Designing a minibinder for a DUF2867 protein

The target is a DUF2867 domain-containing protein from Oceanospirillum linum.

Target sequence: MAKGKGYQDAFAFQLKDQTQDARRVYLAIFGQLPKPVRFMISLRNKLVGLFGFETSPEGMATTANKIKEGAKAGAMTILKATADEVIVGSEERHMAVWLSLQNHEDGLYTLSTRVNLYTGIGRAYMQVIKPFHKVIAAYSIESAFKADRLS

Starting binder: MDNKDKFLALLQKNFKVPSSSYSKFDKYFREALKKGNFVYEFDFDDDGFLSKEEYKEFLKLFKKYIKELQ

Every structure and binding outcome described here is computed, not measured.

Problem 1. Binder loop residue Leu50 hydrogen-bonds through its backbone to target Gln8 and Arg114, Asp46 grazes target Lys3, and Phe15, in the first helix, has no steady target contact. What does Phe15Met + Asp46Glu + Leu50Pro do?

Solution. The calculation strongly favors this design, which becomes the current lead. Pro50 rests against target Gln8 and keeps the Arg114 bond. Glu46 gains a hydrogen bond to target Gln127 and a salt bridge to Lys130, while Met15 makes no steady contact. Loop stiffening and longer reach may both help, but this step cannot separate them.

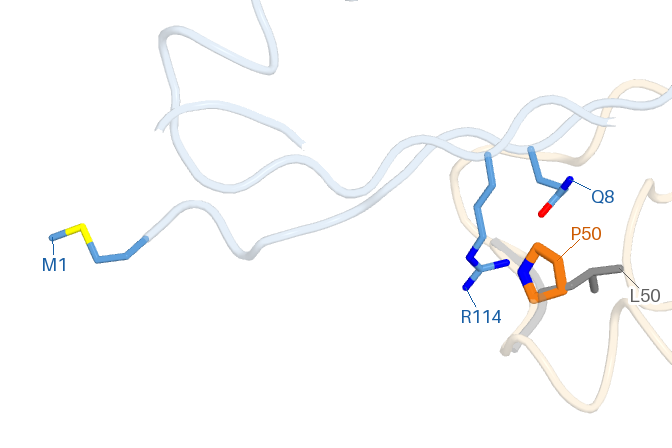
Leu50Pro, with the old side chain gray, the new one orange, and target Met1, Gln8 and Arg114 blue. Dashes in these pictures mark polar contacts in a single prediction; the description keeps to bonds found in a majority of the models.

Problem 2. Binder loop residue Asn37 touches target Phe145, strand residue Tyr40 pairs backbones with target Ala12, and third-helix Tyr55 contacts target Gln8 and hydrogen-bonds to Ser112. How does Asn37Pro + Tyr40Val + Tyr55Phe fare?

Solution. It is strongly disfavored by the calculation. No reliable binding arrangement emerges, so contacts cannot show which mutation is responsible.

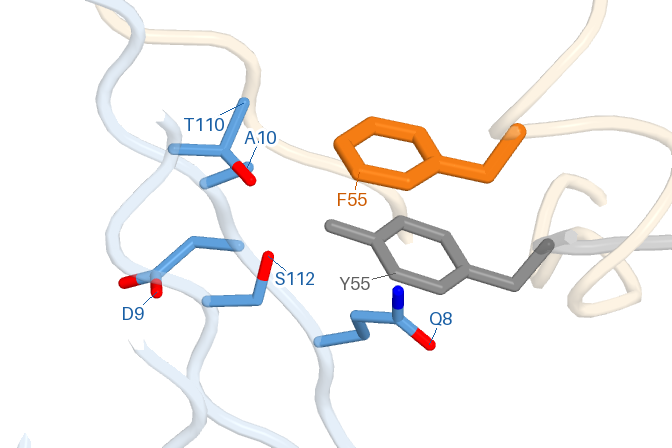
Tyr55Phe near target Gln8, Ala10 and Ser112.

Problem 3. Binder Pro50 meets target Gln8 and Arg114. What happens with the reversal Pro50Leu?

Solution. It is predicted to destabilize the complex, so proline stays. Leucine regains its backbone bond to target Gln8, but binder Phe42, Lys52 and Tyr55 lose packing against target Ala10, Arg114 and Gln8, respectively. Proline's ring probably holds the loop in a shape that positions its neighbors.

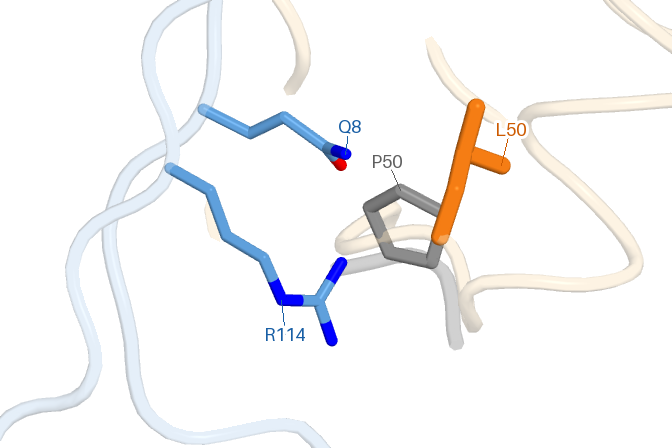
Pro50Leu beside target Gln8 and Arg114.

Problem 4. Binder loop residue Phe49 lies against target Gly6, Tyr7, Gln8 and Arg114, Ser51 brushes that arginine, and second-helix Leu33 touches target Gln14. What follows from Leu33Phe + Phe49Arg + Ser51Gly?

Solution. By the model, binding is far less likely, and the binder finds no convincing placement. Repulsion between the new arginine and target Arg114 is one possible cause.

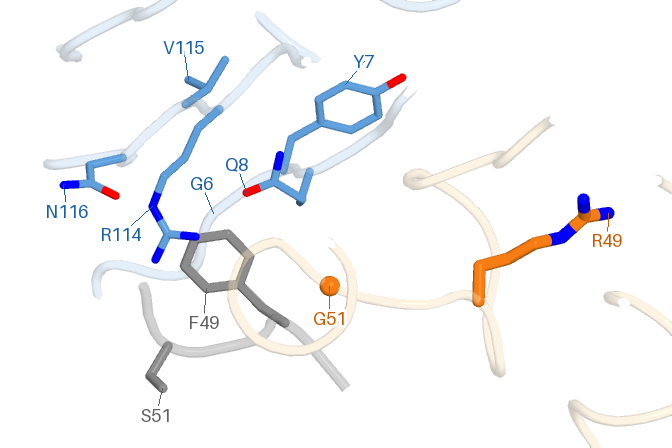
Phe49Arg + Ser51Gly overlaid on the earlier pose, near target Tyr7, Gln8 and Arg114.

Problem 5. Binder Phe49 covers target Gly6 through Gln8 and Arg114. What does Phe49Gln do alone?

Solution. The calculation strongly disfavors it and yields no dependable complex. A flexible amide probably cannot replace the broad ring lying over this patch.

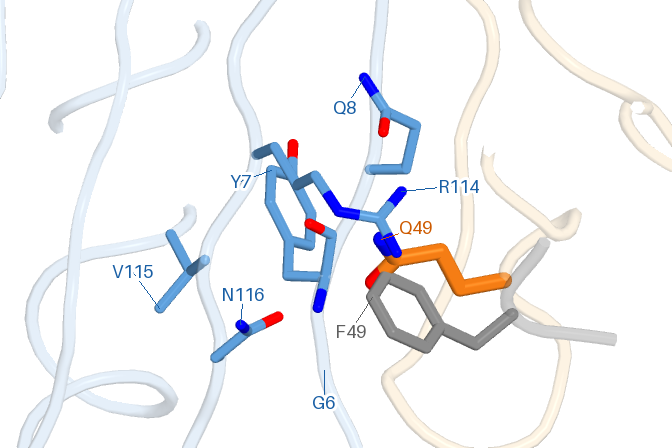
Phe49Gln overlaid on the earlier pose, near target Gly6, Tyr7 and Arg114.

Problem 6. Binder Ser51, just before the third helix, only skims target Arg114. How does Ser51Leu fare?

Solution. It is predicted to destabilize the complex greatly, leaving the docking uncertain. So faint a contact does not explain this. Serine's hydroxyl may cap the binder's helix, and both leucine and glycine lack that group.

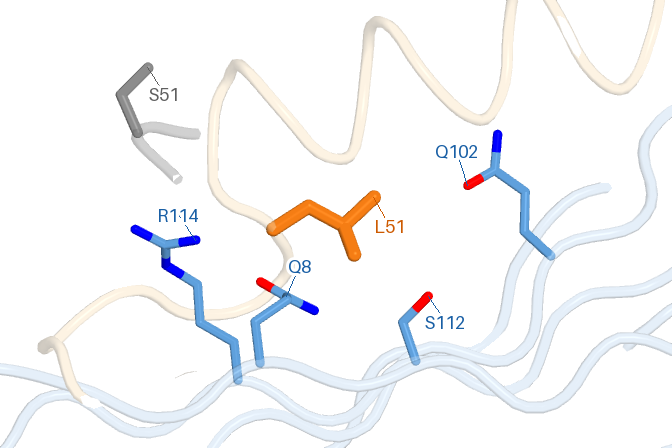
Ser51Leu overlaid on the earlier pose, near target Gln102, Ser112 and Arg114.

Problem 7. Binder Phe44, just past the strand, leans on target Gln8 and pairs with its backbone. What comes of adding a hydroxyl through Phe44Tyr?

Solution. The model makes this variant much less likely to bind and cannot place it reliably. Perhaps the ring's surroundings cannot accommodate a polar tip.

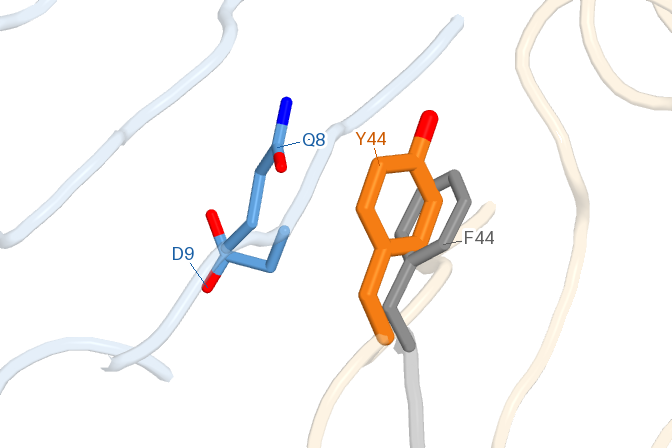
Phe44Tyr beside target Gln8 and Asp9.

Problem 8. Binder Tyr40 meets the target only through a backbone hydrogen bond with Ala12. What does Tyr40Ile do?

Solution. It is strongly disfavored by the calculation. The bond survives, but the binder shifts. Its Phe38 loses packing against target Ala12 and Phe13, while its Phe44 picks up target Asp9 and Ala10. The tyrosine ring may brace the binder's strand in a way that smaller, branched side chains cannot.

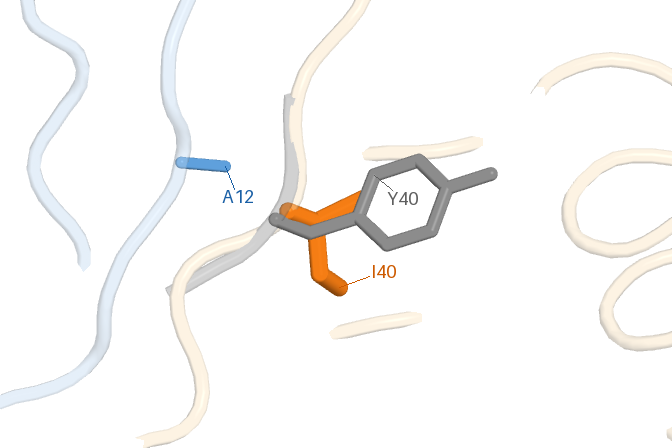
Tyr40Ile beside target Ala12.

Problem 9. Binder strand residue Val39 touches target Ile141, Glu142 and Phe145. What is the effect of Val39Leu?

Solution. The mutation is predicted to stabilize the complex and joins the current lead. Leu39 keeps target Ile141 and Glu142 and trades Phe145 for Phe11, while binder Phe38 gains a backbone bond with target Gln14. The longer hydrophobic side chain seems to fit better between the target's helix and strand.

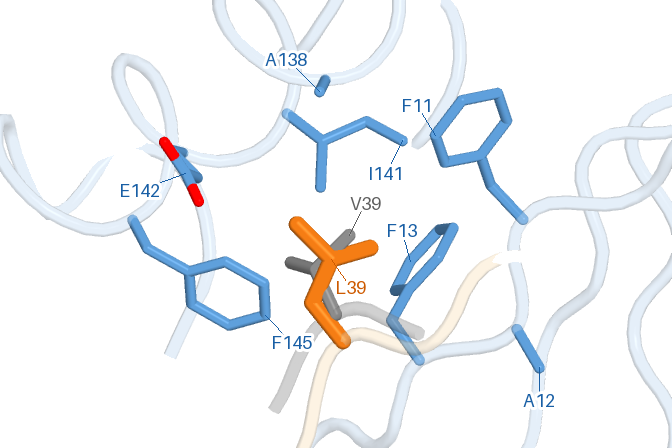
Val39Leu among target Phe11, Ile141, Glu142 and Phe145.

Problem 10. Binder Tyr40 pairs with target Ala12, loop residue Asp45 has no steady partner, and Phe49 covers the patch around target Tyr7. How does Tyr40Val + Asp45Gly + Phe49Gln compare?

Solution. Binding is far less likely, by the model. Yet Val40 adds packing against target Ala12, Gly45 pairs backbones with target Gln8, and Gln49 hydrogen-bonds to target Tyr7, Val115 and Asn116. These bonds apparently do not repay the loss of the aromatic rings, perhaps because polar groups must shed water to form them.

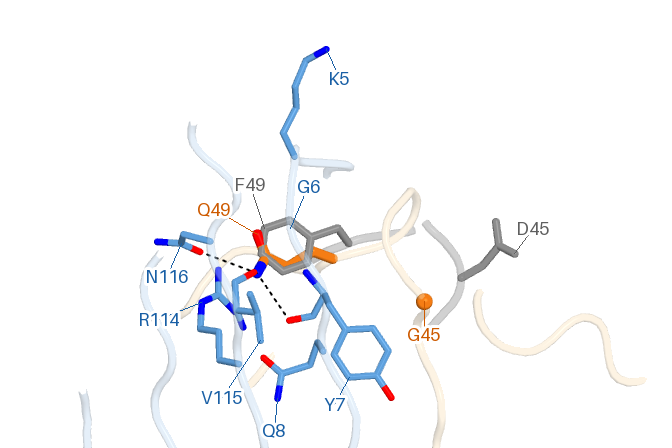
Asp45Gly + Phe49Gln near target Tyr7, Gln8, Val115 and Asn116.

Problem 11. Binder strand residue Glu41 touches target Phe11 and forms a salt bridge with Lys134, but sits near the like-charged Asp9. Binder Tyr40 and Phe49 still meet target Ala12 and the Tyr7 patch. What does Tyr40Val + Glu41Leu + Phe49Glu do?

Solution. The calculation strongly disfavors it, with no trustworthy placement. Any relief of repulsion is probably outweighed by removing the salt bridge and both rings.

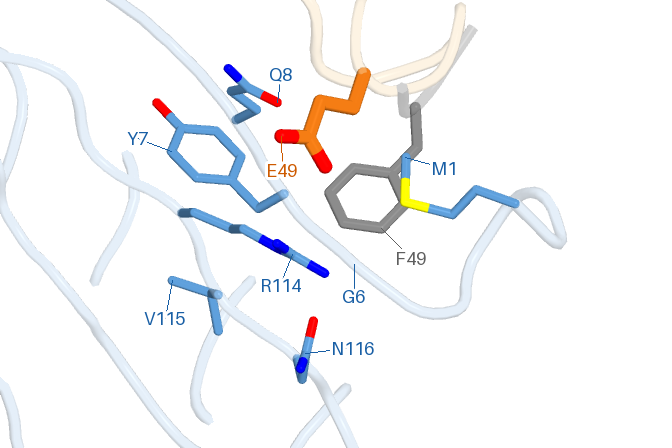
Phe49Glu near target Tyr7, Gln8 and Arg114.

Problem 12. Binder loop residue Phe38 contacts target Ala12 through Gln14 and Leu108, Phe49 covers the target's Tyr7 patch, and third-helix Lys63 touches target His104 and forms a salt bridge with Glu105. What about Phe38Tyr + Phe49Ser + Lys63His?

Solution. A large destabilization is predicted, and no clear binding mode remains. Serine is probably too small for the patch and histidine a poor salt-bridge partner, though neither is tested alone.

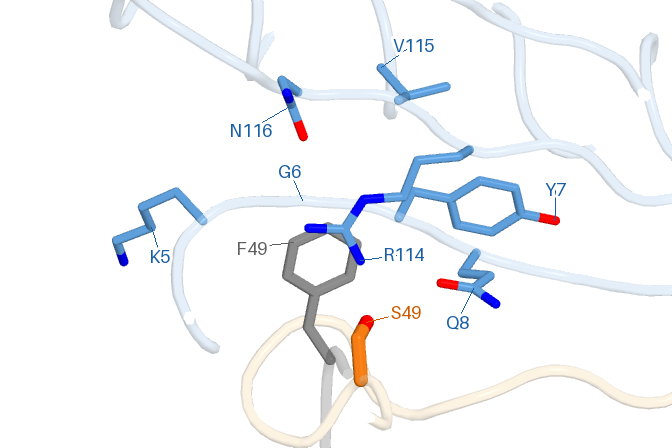
Phe49Ser near target Gly6, Tyr7 and Arg114.

Problem 13. In the current lead, Glu46 no longer has a steady contact, Phe49 spans target Gly6 through Gln8 and Arg114, and third-helix Phe62 rests on target Ala12 and Leu108. How does Glu46Met + Phe49Val + Phe62Leu fare?

Solution. It is much less likely to bind, by the model. Met46 reaches target Gly6, but Val49 loses target Gln8 and Arg114, and Leu62 only grazes target Ala12 and Thr110. The smaller side chains seem to leave both patches underfilled.

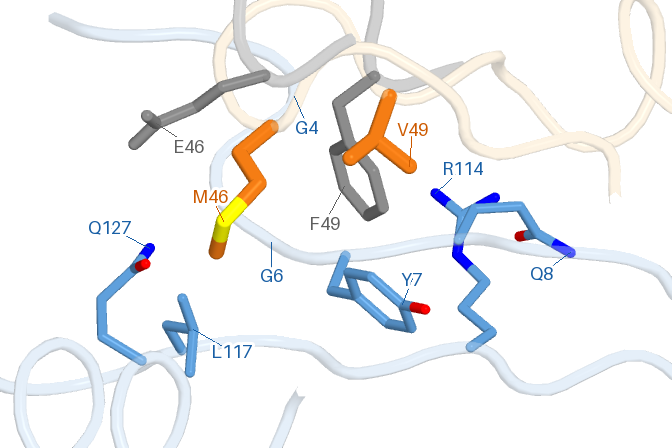
Glu46Met + Phe49Val near target Gly6, Tyr7 and Arg114.

Problem 14. Binder strand residue Phe42 touches and pairs backbones with target Ala10. On the third helix, Tyr55 bonds to target Ser112 and Ile66 meets target Leu108. What results from Phe42Met + Tyr55Phe + Ile66Met?

Solution. The calculation strongly disfavors the set and settles on no credible arrangement. Flexible methionines or the missing hydroxyl could be responsible.

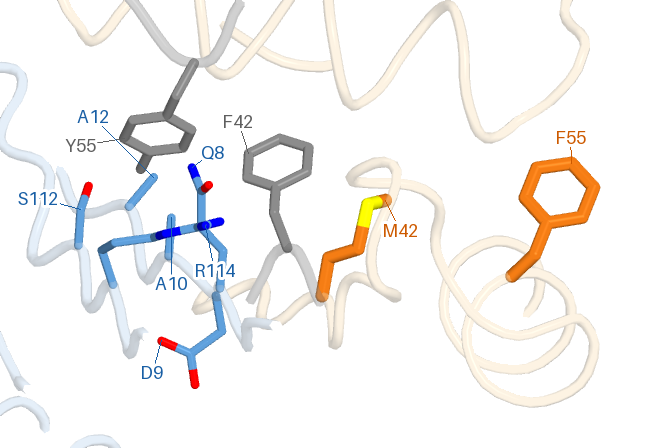
Phe42Met + Tyr55Phe near target Ala10 and Ser112.

Problem 15. Binder Phe38 lies along target Ala12 through Gln14, strand residue Asp43 forms a salt bridge with target Lys134, and Tyr55 bonds to target Ser112. What does Phe38Tyr + Asp43Ala + Tyr55His do?

Solution. It is predicted to destabilize the complex severely, and its contacts cannot be read with confidence. Alanine cannot keep the salt bridge, and histidine may fall short of the serine.

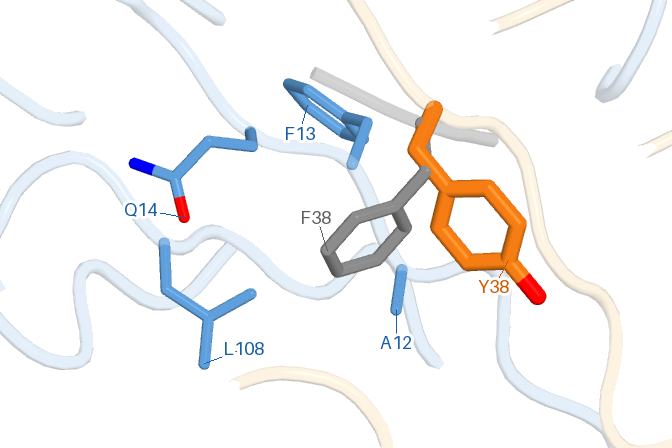
Phe38Tyr among target Ala12, Phe13, Gln14 and Leu108.

Problem 16. Binder Glu41 reaches target Lys134, Phe42 sits on target Ala10, and Phe62 on target Ala12 and Leu108. How does Glu41Asp + Phe42Tyr + Phe62Tyr compare?

Solution. By the model, it is far less likely to bind and has no well-defined position. A shorter acid may miss the lysine, and hydroxyls may suit these nonpolar patches poorly.

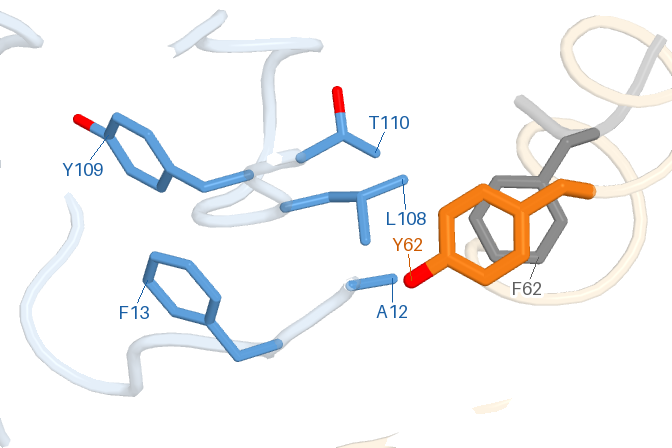
Phe62Tyr near target Ala12, Leu108 and Thr110.

Problem 17. Binder Pro18, in a loop, and Leu69, in the third helix, make no steady target contact, while Tyr55 meets target Gln8 and Ser112. What follows from Pro18Ala + Tyr55Phe + Leu69Asn?

Solution. The combination is strongly disfavored by the calculation and gives no reliable docking. The cause could lie in the lost hydroxyl, the binder's own fold, or both.

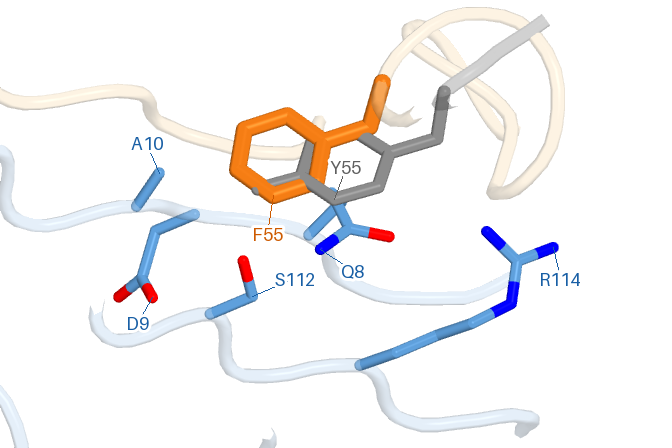
Tyr55Phe overlaid on the earlier pose, near target Gln8 and Ser112.

Problem 18. Binder Tyr55 presses against target Gln8 and Ser112 and hydrogen-bonds to the latter. What does Tyr55Phe do alone?

Solution. It is predicted to destabilize the complex greatly. The ring keeps its packing and adds target Ala10, but the hydrogen bond disappears. The hydroxyl therefore seems important, and its loss may have hurt the earlier combinations too.

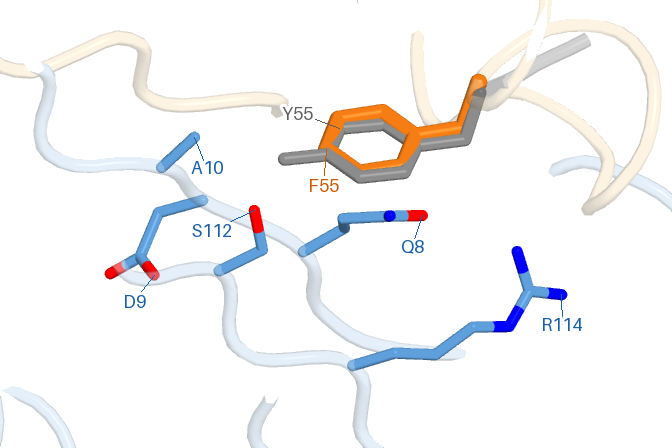
Tyr55Phe beside target Gln8, Ala10 and Ser112.

The best design comes from step 9. It carries Phe15Met + Val39Leu + Asp46Glu + Leu50Pro, and the calculation strongly favors it over the start.

Final binder: MDNKDKFLALLQKNMKVPSSSYSKFDKYFREALKKGNFLYEFDFDEDGFPSKEEYKEFLKLFKKYIKELQ

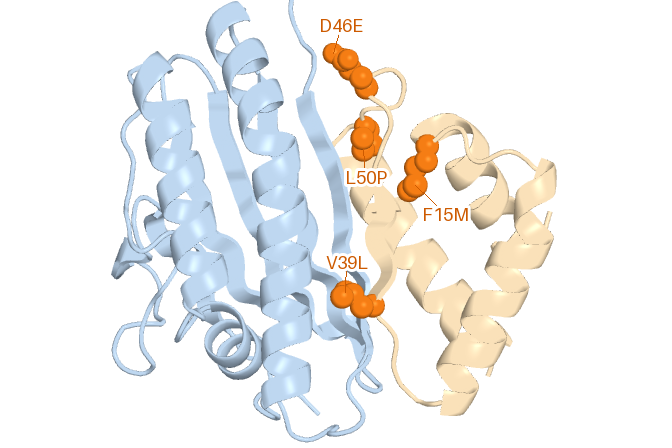
The final complex, with the target pale blue, the binder pale orange, and side chains that differ from the start as orange spheres.

The predictions favor a binder whose residues 38, 40, 42 and 44 pair backbones with target Gln14, Ala12, Ala10 and Gln8. Single mutations support leucine at 39 reaching target Phe11 and Ile141, phenylalanine at 49 over the target's Tyr7 patch, proline at 50, and tyrosine at 55 bonding to target Ser112. They also favor keeping binder Tyr40, Phe44 and Ser51, possibly for the binder's own shape.

Less certainly, since they change only in combinations, the predictions favor keeping nonpolar side chains at binder positions 38, 42, 62 and 66, acids at 41 and 43 facing target Lys134, and lysine at 63 facing target Glu105. They argue against replacing the rings at 40 and 49 with smaller or polar side chains, adding a hydroxyl at 44, or removing the one at 55.